# Designing a minibinder against bacterial ribosomal protein uS15

The target is the bacterial small ribosomal subunit protein uS15: MPYTGSKQEAIETLQNHEFDTGSTEVQIGVLTTRIVHLTEHLREHKHDHHSRRGLLKLVGKRGSLLRYLREKNPDRYSQVVTTLELRR

We start from this 70-residue minibinder: DDVDDIVIDDNIGVLRTLIEIAKESDDGPEDLKKFKEYLREFIDYIKDQTDSPYYRRELAELRRRIAELQ

Backbone model:
Amino acid sequence: MPYTGSKQEAIETLQNHEFDTGSTEVQIGVLTTRIVHLTEHLREHKHDHHSRRGLLKLVGKRGSLLRYLREKNPDRYSQVVTTLELRR
Amino acid sequence: DDVDDIVIDDNIGVLRTLIEIAKESDDGPEDLKKFKEYLREFIDYIKDQTDSPYYRRELAELRRRIAELQ
């Protein structure tokens, strides 16, 4: 099976040096937006099992990136957490 | 070892929404069982973020609500 372009793009994004260093915070923001959107989607589409499973994966990935950011740059971690609260 | 309370509260909010969705769903027994397993996994993820007795008590209550889903 040939791999999709989105998988290849994800791999290349993670391998970029400067982008990888700055992309953790961007990924956390993108995941937060997706979590909000998917939660709202599920209010209207309650029986969508794939979306339920997808939401848990997104929350898990966001948590892993937050732990990574906390370990690598505690000041940036604090800024991101504050930003997440302000967007609520 | 504690994550900021803001993050923990947000994760619990998502969990509460998912429990309400499951409660209103008419899933078959196997689909519900799989969803309960995922919800318990999410509880464990949140528990790992904090040692707070307050959050542990709240998560224990949510675990009981998950067990009661039909």
């Amino acid at each position: 099976m040939p791999y999709t372009g989105s998988k290849q793009e994800a791999i290349e994004t993670l391998q970029n040096h400067e982008f990888d260093t700055g992309s953790t915070e961007v990924q956390i923001g993108v995941l937060t937006t997706r979590i909000v959107h998917l939660t709202e989607h599920l209010r209207e589409h309650k029986h969508d099992h794939h979306s339920r499973r997808g939401l848990l994966k997104l929350v898990g990935k966001r948590g892993s990136l937050l732990r990574y950011l906390r370990e690598k740059n505690p000041d940036r971690y604090s800024q991101v957490v504050t930003t997440l609260e302000l967007r609520r | 070892d504690d994550v900021d309370d803001i993050v923990i509260d947000d994760n619990i909010g998502v969990l509460r929404t998912l429990i309400e969705i499951a409660k209103e769903s008419d899933d078959g027994p196997e689909d519900l069982k799989k969803f309960k397993e995922y919800l318990r996994e999410f509880i464990d993820y949140i528990k790992d973020q904090t040692d707070s007795p307050y959050y542990r008590r709240e998560l224990a209550e949510l675990r009981r609500r998950i067990a009661e889903l039909q």

Every structure and verdict on binding here comes from prediction, and none from experiment.

## The binder's two helices

We begin with two swaps, p.Ile21Leu and p.Phe35Ser. The binder's Ile21, in helix 1, rests against target Leu42 and Lys46, while its Phe35, in helix 2, lies on target Arg52. The pair is predicted to be harmless, so the starting design remains our reference. The variant cannot be placed reliably on the target, which leaves its contacts unknown.

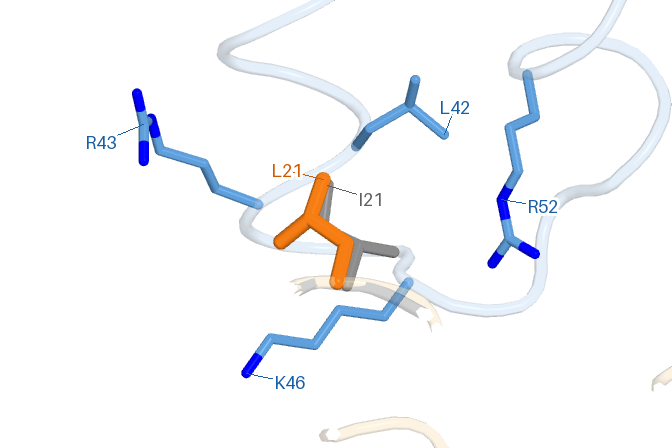
The swap p.Ile21Leu near target Leu42, Arg43, Lys46 and Arg52, with the old side chain gray, the new one orange and the target's residues blue. Throughout, dashed lines are the polar contacts of just the one model drawn; the discussion ignores those that don't recur across predictions.

Now take p.Phe35Lys with p.Tyr45Phe. Phe35 again gives up its place on target Arg52; Tyr45, also in helix 2, only grazes the target around Gly60. The modelled interface deteriorates, and we keep the reference. The pose is uncertain, though a lysine beside an arginine might suffer charge repulsion.

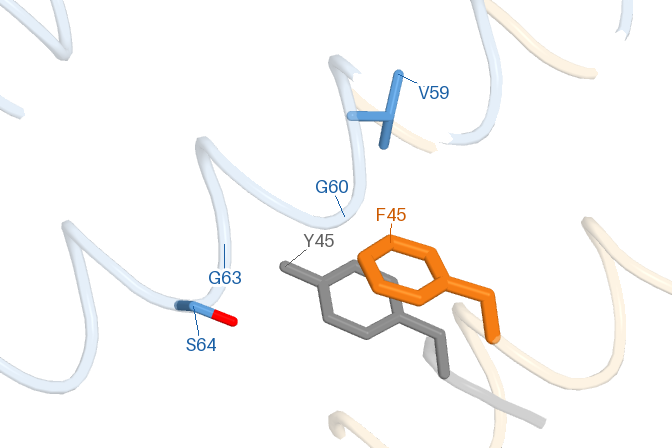
The swap p.Tyr45Phe, with target Val59, Gly60, Gly63 and Ser64.

## The start of helix 1, and the loop

Next is p.Val3Tyr, replacing a valine that just brushes target Arg70 and Tyr77. The calculation is indifferent, and the reference stands. The tyrosine does lean on Arg70, but an added contact need not bring a gain.

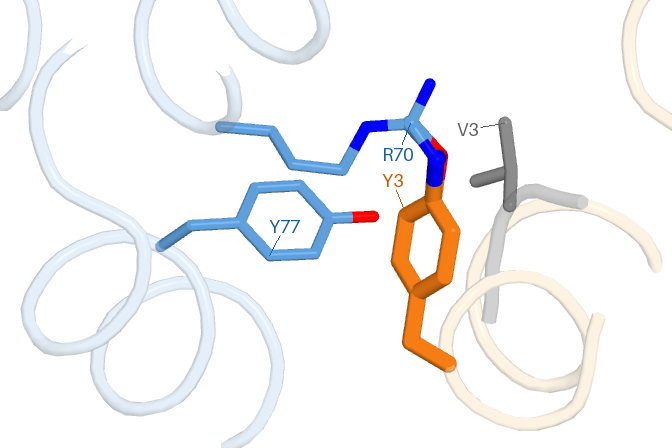
The swap p.Val3Tyr, with target Arg70 and Tyr77 and the old binder laid onto the new pose.

Consider p.Ile6Asn together with p.Ser25Trp. Ile6 sits against target Val81 and Glu85, and Ser25, in the binder's loop, hydrogen-bonds to target Arg52. This combination is expected to hurt, and we set it aside. No dependable pose emerges; either lost hydrophobic contact or excess bulk in the loop could be responsible.

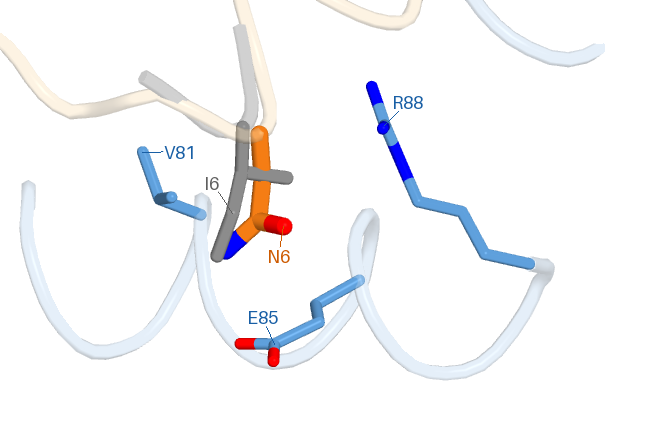
The swap p.Ile6Asn, with target Val81, Glu85 and Arg88.

We return to Val3, with its faint touch on target Arg70 and Tyr77, for p.Val3Pro. The modelled interface improves greatly, and this becomes the reference. Yet the proline has no consistent target partner, and binder Asp27 stops resting on target His49, so contacts do not explain the gain. Proline is well tolerated in a helix's first turn and may steady this end.

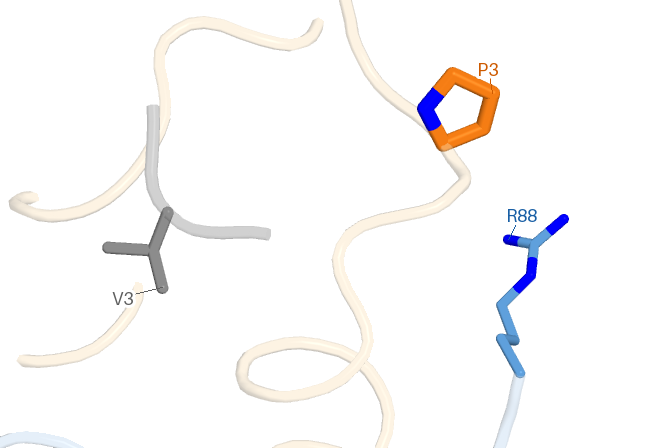
The swap p.Val3Pro, with target Arg88 and the old binder laid onto the new pose.

## Around the loop and helix 2

Here we combine p.Ile21Leu and p.Asp27Ala. Ile21 contacts target Leu42 and Lys46, while the loop's Asp27 hydrogen-bonds to target His47 and forms a salt bridge with Arg52. The variant is far inferior by the score and is dropped. Its placement is unreliable. Alanine cannot make those polar bonds, but the leucine may share the blame.

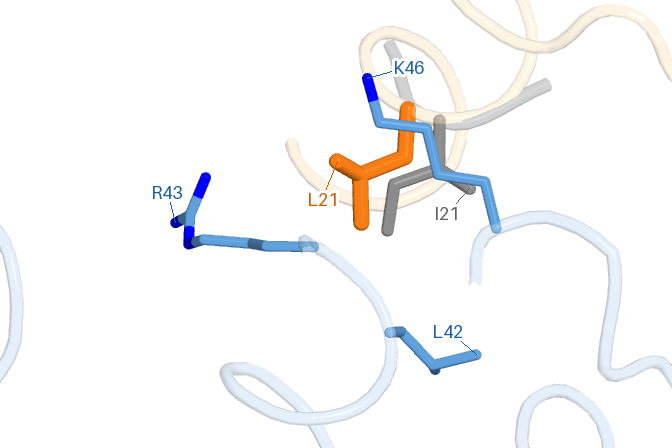
The swap p.Ile21Leu, with target Leu42, Arg43 and Lys46.

What about p.Asp27Glu with p.Phe42Ile? Asp27 has those same partners, and Phe42, in helix 2, covers target Leu56 and Val59. The calculation strongly disfavors the pair, so the reference holds. We have no trustworthy pose, but preserving charge and hydrophobicity is evidently not enough; length or shape probably matters at one site or both.

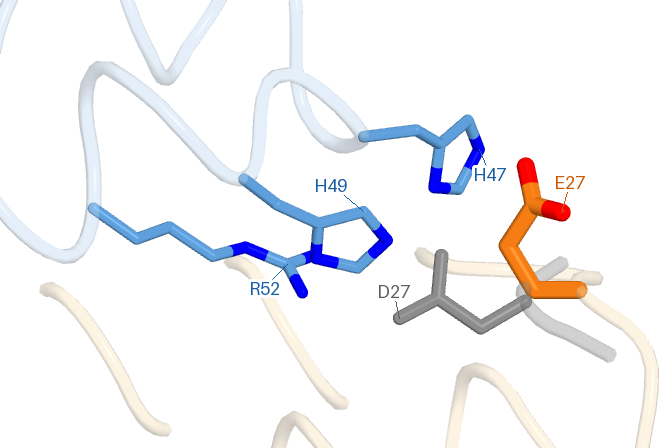
The swap p.Asp27Glu, with target His47, His49 and Arg52.

Within helix 2, we try p.Asp31Glu and p.Phe35Leu. Asp31 touches and hydrogen-bonds to target His49, and Phe35 lies on target Arg52. Together they are predicted to be very harmful, and we discard the variant. With no settled pose, we cannot say which swap is responsible.

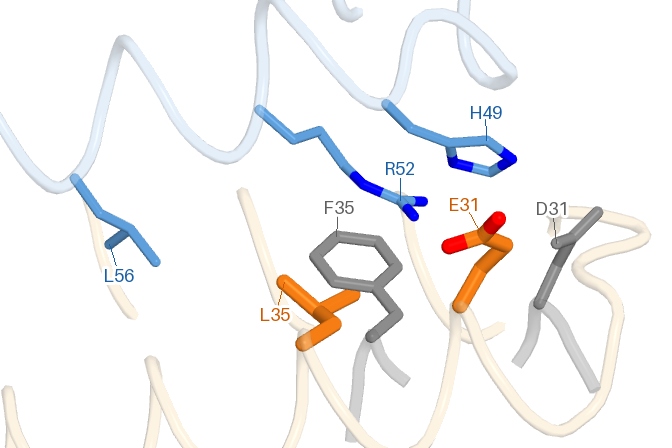
The swaps p.Asp31Glu and p.Phe35Leu, with target His49, Arg52 and Leu56.

Then comes p.Phe35His alone, replacing the ring that lies on target Arg52. It is inferior by the score and is not kept. The histidine reaches both His49 and Arg52 on the target, but binder Val14 loses touch with target Leu55. Perhaps the local fit comes at the expense of hydrophobic contact elsewhere.

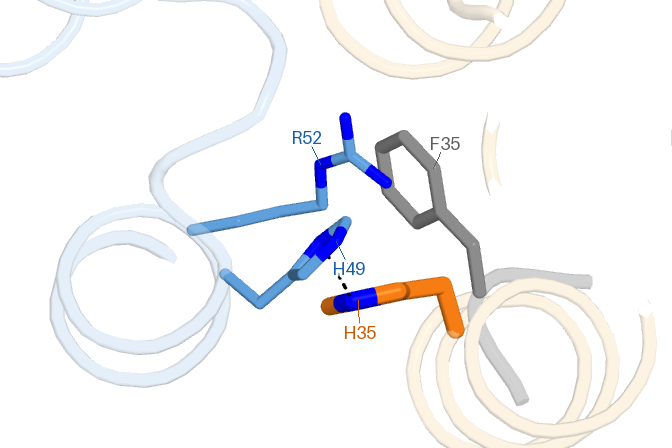
The swap p.Phe35His, with target His49 and Arg52.

## Along the helical faces

Now we pair p.Val7Tyr with p.Tyr45Ser. Val7, in helix 1, meets target Gly63 and Leu66; in this reference, Tyr45 lies against target Gly60 and hydrogen-bonds to its backbone. The modelled interface deteriorates, leaving the reference unchanged. Tyr7 finds no new partners, and Ser45 has no lasting contact. Serine is probably too short to reach, although the bulk at position 7 could also cost something.

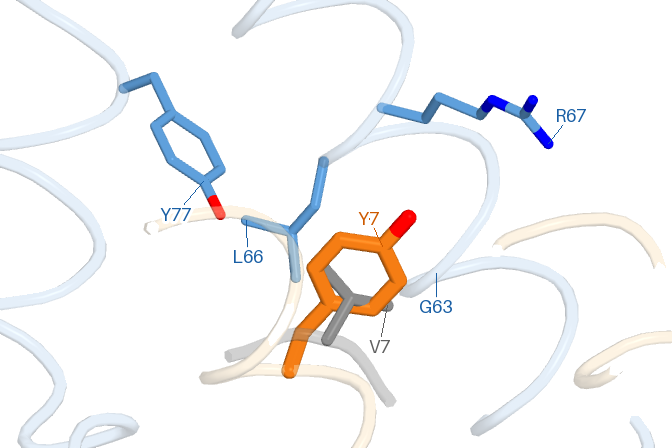
The swap p.Val7Tyr, with target Gly63, Leu66, Arg67 and Tyr77.

Take p.Ile6Met with p.Asp31Glu. Ile6 now rests on target Val81 and Arg87, and Asp31 hydrogen-bonds to target His49. The calculation favors this variant, and both swaps enter the reference. Met6 contacts target Val81 and Glu85, while Glu31 only skims His49. Elsewhere, binder Pro3 settles onto target Tyr77 and Ser78, and binder Thr17 onto target Thr39. Flexible methionine may let helix 1 seat better, but neither swap is tested alone.

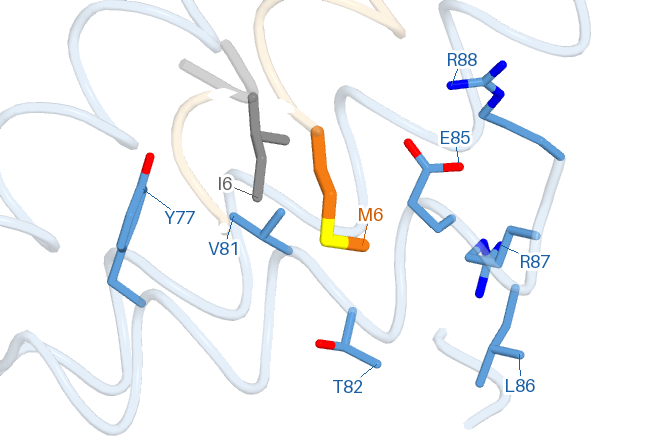
The swap p.Ile6Met, with target Tyr77, Val81, Thr82, Glu85, Leu86, Arg87 and Arg88.

In the middle of helix 1, p.Val14Pro replaces a valine touching target Leu55. It is expected to hurt badly, and we leave it behind. The proline contacts target Val59 instead. Binder Asn11 and Leu18 gain contacts, but Pro3 leaves target Ser78 and Val81, and binder Asp4 loses its hydrogen bond to target Tyr77. A mid-helix proline disrupts backbone hydrogen bonding, which likely shifts the helix's tip.

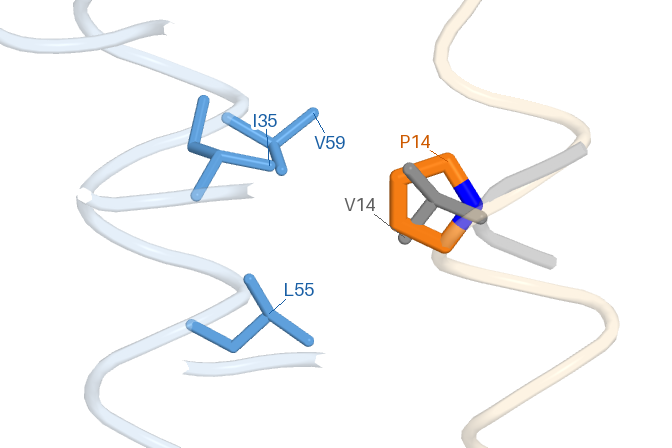
The swap p.Val14Pro, with target Ile35, Leu55 and Val59.

## The target's basic side chains

Next come p.Ser25Glu and p.Phe35Gln. Ser25 is by now only in glancing contact with target Lys46 and Arg52, while Phe35 still lies on Arg52. The pair is predicted to be helpful and gives us a new reference. Glu25 rests against target Lys46, and Gln35 scarcely reaches His49 and Arg52. Binder Leu18 and Ile21 now meet Arg52, and binder Asp27 hydrogen-bonds to His49, though Thr17 leaves target Thr39. The acid plausibly suits this positive patch, and removing the ring may free Arg52; we cannot divide the credit.

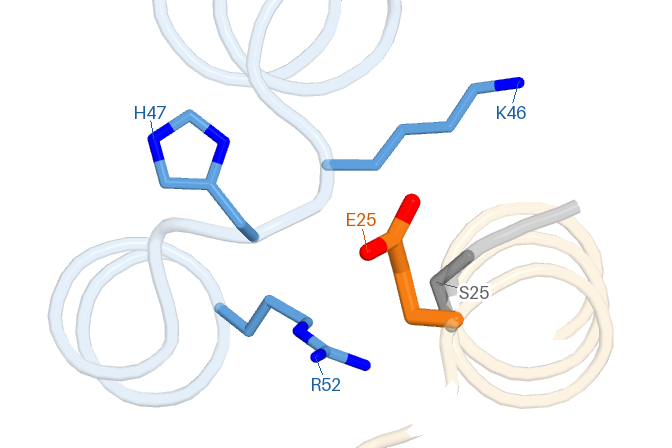
The swap p.Ser25Glu, with target Lys46, His47 and Arg52.

Consider p.Asp4Glu with p.Glu31Ser. Asp4 forms a salt bridge with target Arg70 and a hydrogen bond with Tyr77; Glu31 now leans on target His49. The modelled interface deteriorates sharply, so neither swap stays. Glu4 keeps the old bonds, Ser31 hydrogen-bonds to His49, and new contacts appear elsewhere. However, binder Asp27 loses its bonds to target His49 and Arg52, which may outweigh those additions.

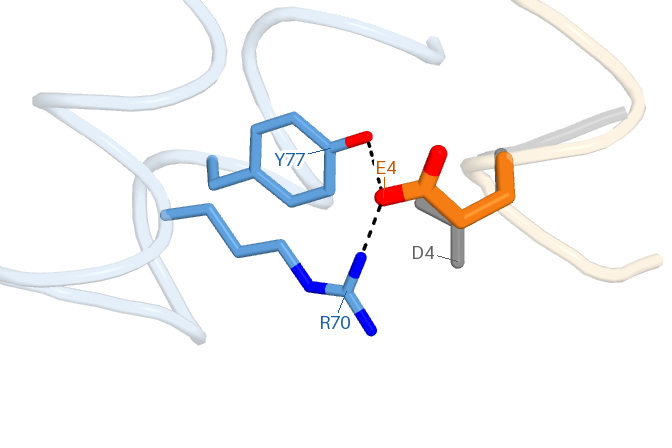
The swap p.Asp4Glu, with target Arg70 and Tyr77.

Now we try p.Pro3Tyr and p.Leu18Ile, both in helix 1. Pro3 nestles against target Tyr77, Ser78 and Val81, and Leu18 against target Arg52, Leu55 and Leu56. This variant is strongly disfavored, and the reference stays. Ile18 keeps the same partners, whereas Tyr3 touches and hydrogen-bonds to target Arg67 instead. Losing the proline's fit is the likelier cause, though isoleucine's different branching may contribute.

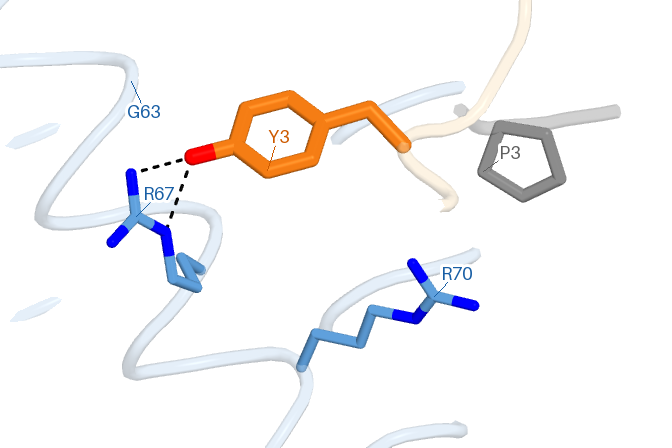
The swap p.Pro3Tyr, with target Gly63, Arg67 and Arg70 and the old binder laid onto the new pose.

We revisit p.Ile21Leu, this time alone, with Ile21 touching target Leu42, Lys46 and Arg52. It is far inferior by the score and is rejected. Leucine retains Leu42 and Lys46 and makes a backbone hydrogen bond with Arg52, whose salt bridge passes from binder Asp27 to Glu25. Isoleucine's shape may help position that arginine. The swap's seeming harmlessness in our first variant came with another swap, a poorer reference and an uncertain pose.

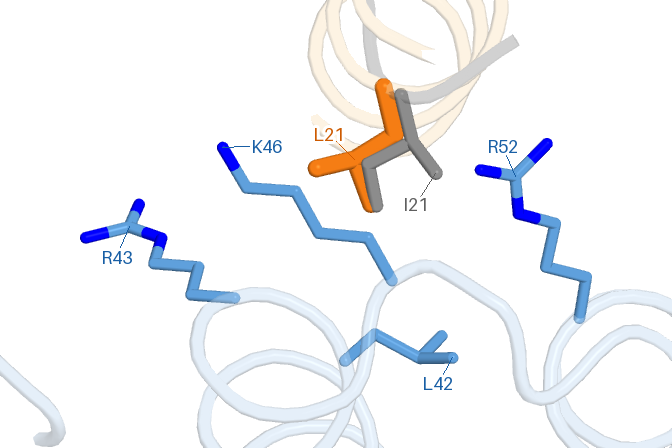
The swap p.Ile21Leu, with target Leu42, Arg43, Lys46 and Arg52.

## What uS15 asks of a binder

The best design carries p.Val3Pro, p.Ile6Met, p.Ser25Glu, p.Asp31Glu and p.Phe35Gln. It is far superior to the start by the score, and its predicted interface is confident.

Its sequence is: DDPDDMVIDDNIGVLRTLIEIAKEEDDGPEELKKQKEYLREFIDYIKDQTDSPYYRRELAELRRRIAELQ

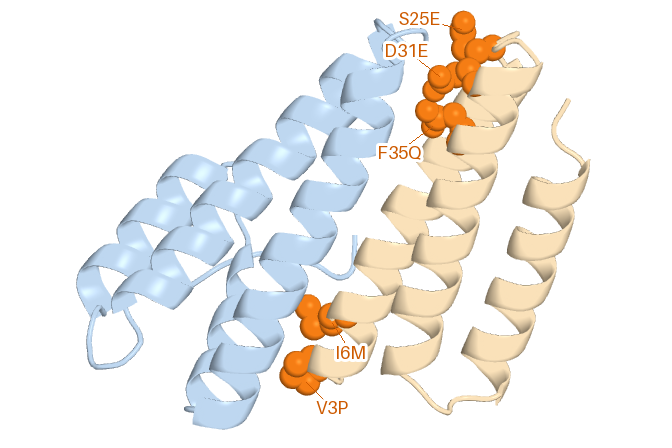
The whole final complex, with the target pale blue, the binder pale orange and side chains that differ from the start as orange spheres.

The predictions favor a hydrophobic stripe along the binder's helix 1. Pro3, Met6 and Val7 gather around target Val81, Val14 and Leu18 cover target Leu55, and Ile21 meets target Leu42, Lys46 and Arg52. From helix 2, aromatic Phe42 lies on target Leu56 and Val59, and Tyr38 on target Arg53.

Around that stripe, they favor acids facing the target's basic residues: binder Asp4 with Arg70, Asp10 with Arg62, Glu24 and Glu25 with Lys46, and Asp27 and Glu31 around His49, with Asp27 also bridging to Arg52. Several of these positions are never varied alone, so their roles are read from the model. Position 35 needs no ring when glutamine accompanies Glu25.

The calculations argue against proline in the middle of helix 1, leucine at 21, histidine at 35, and changes that cost Asp27 its salt bridge. Above all, they favor keeping the whole interface seated, since even a conservative swap can gain a contact locally while undoing another some distance away.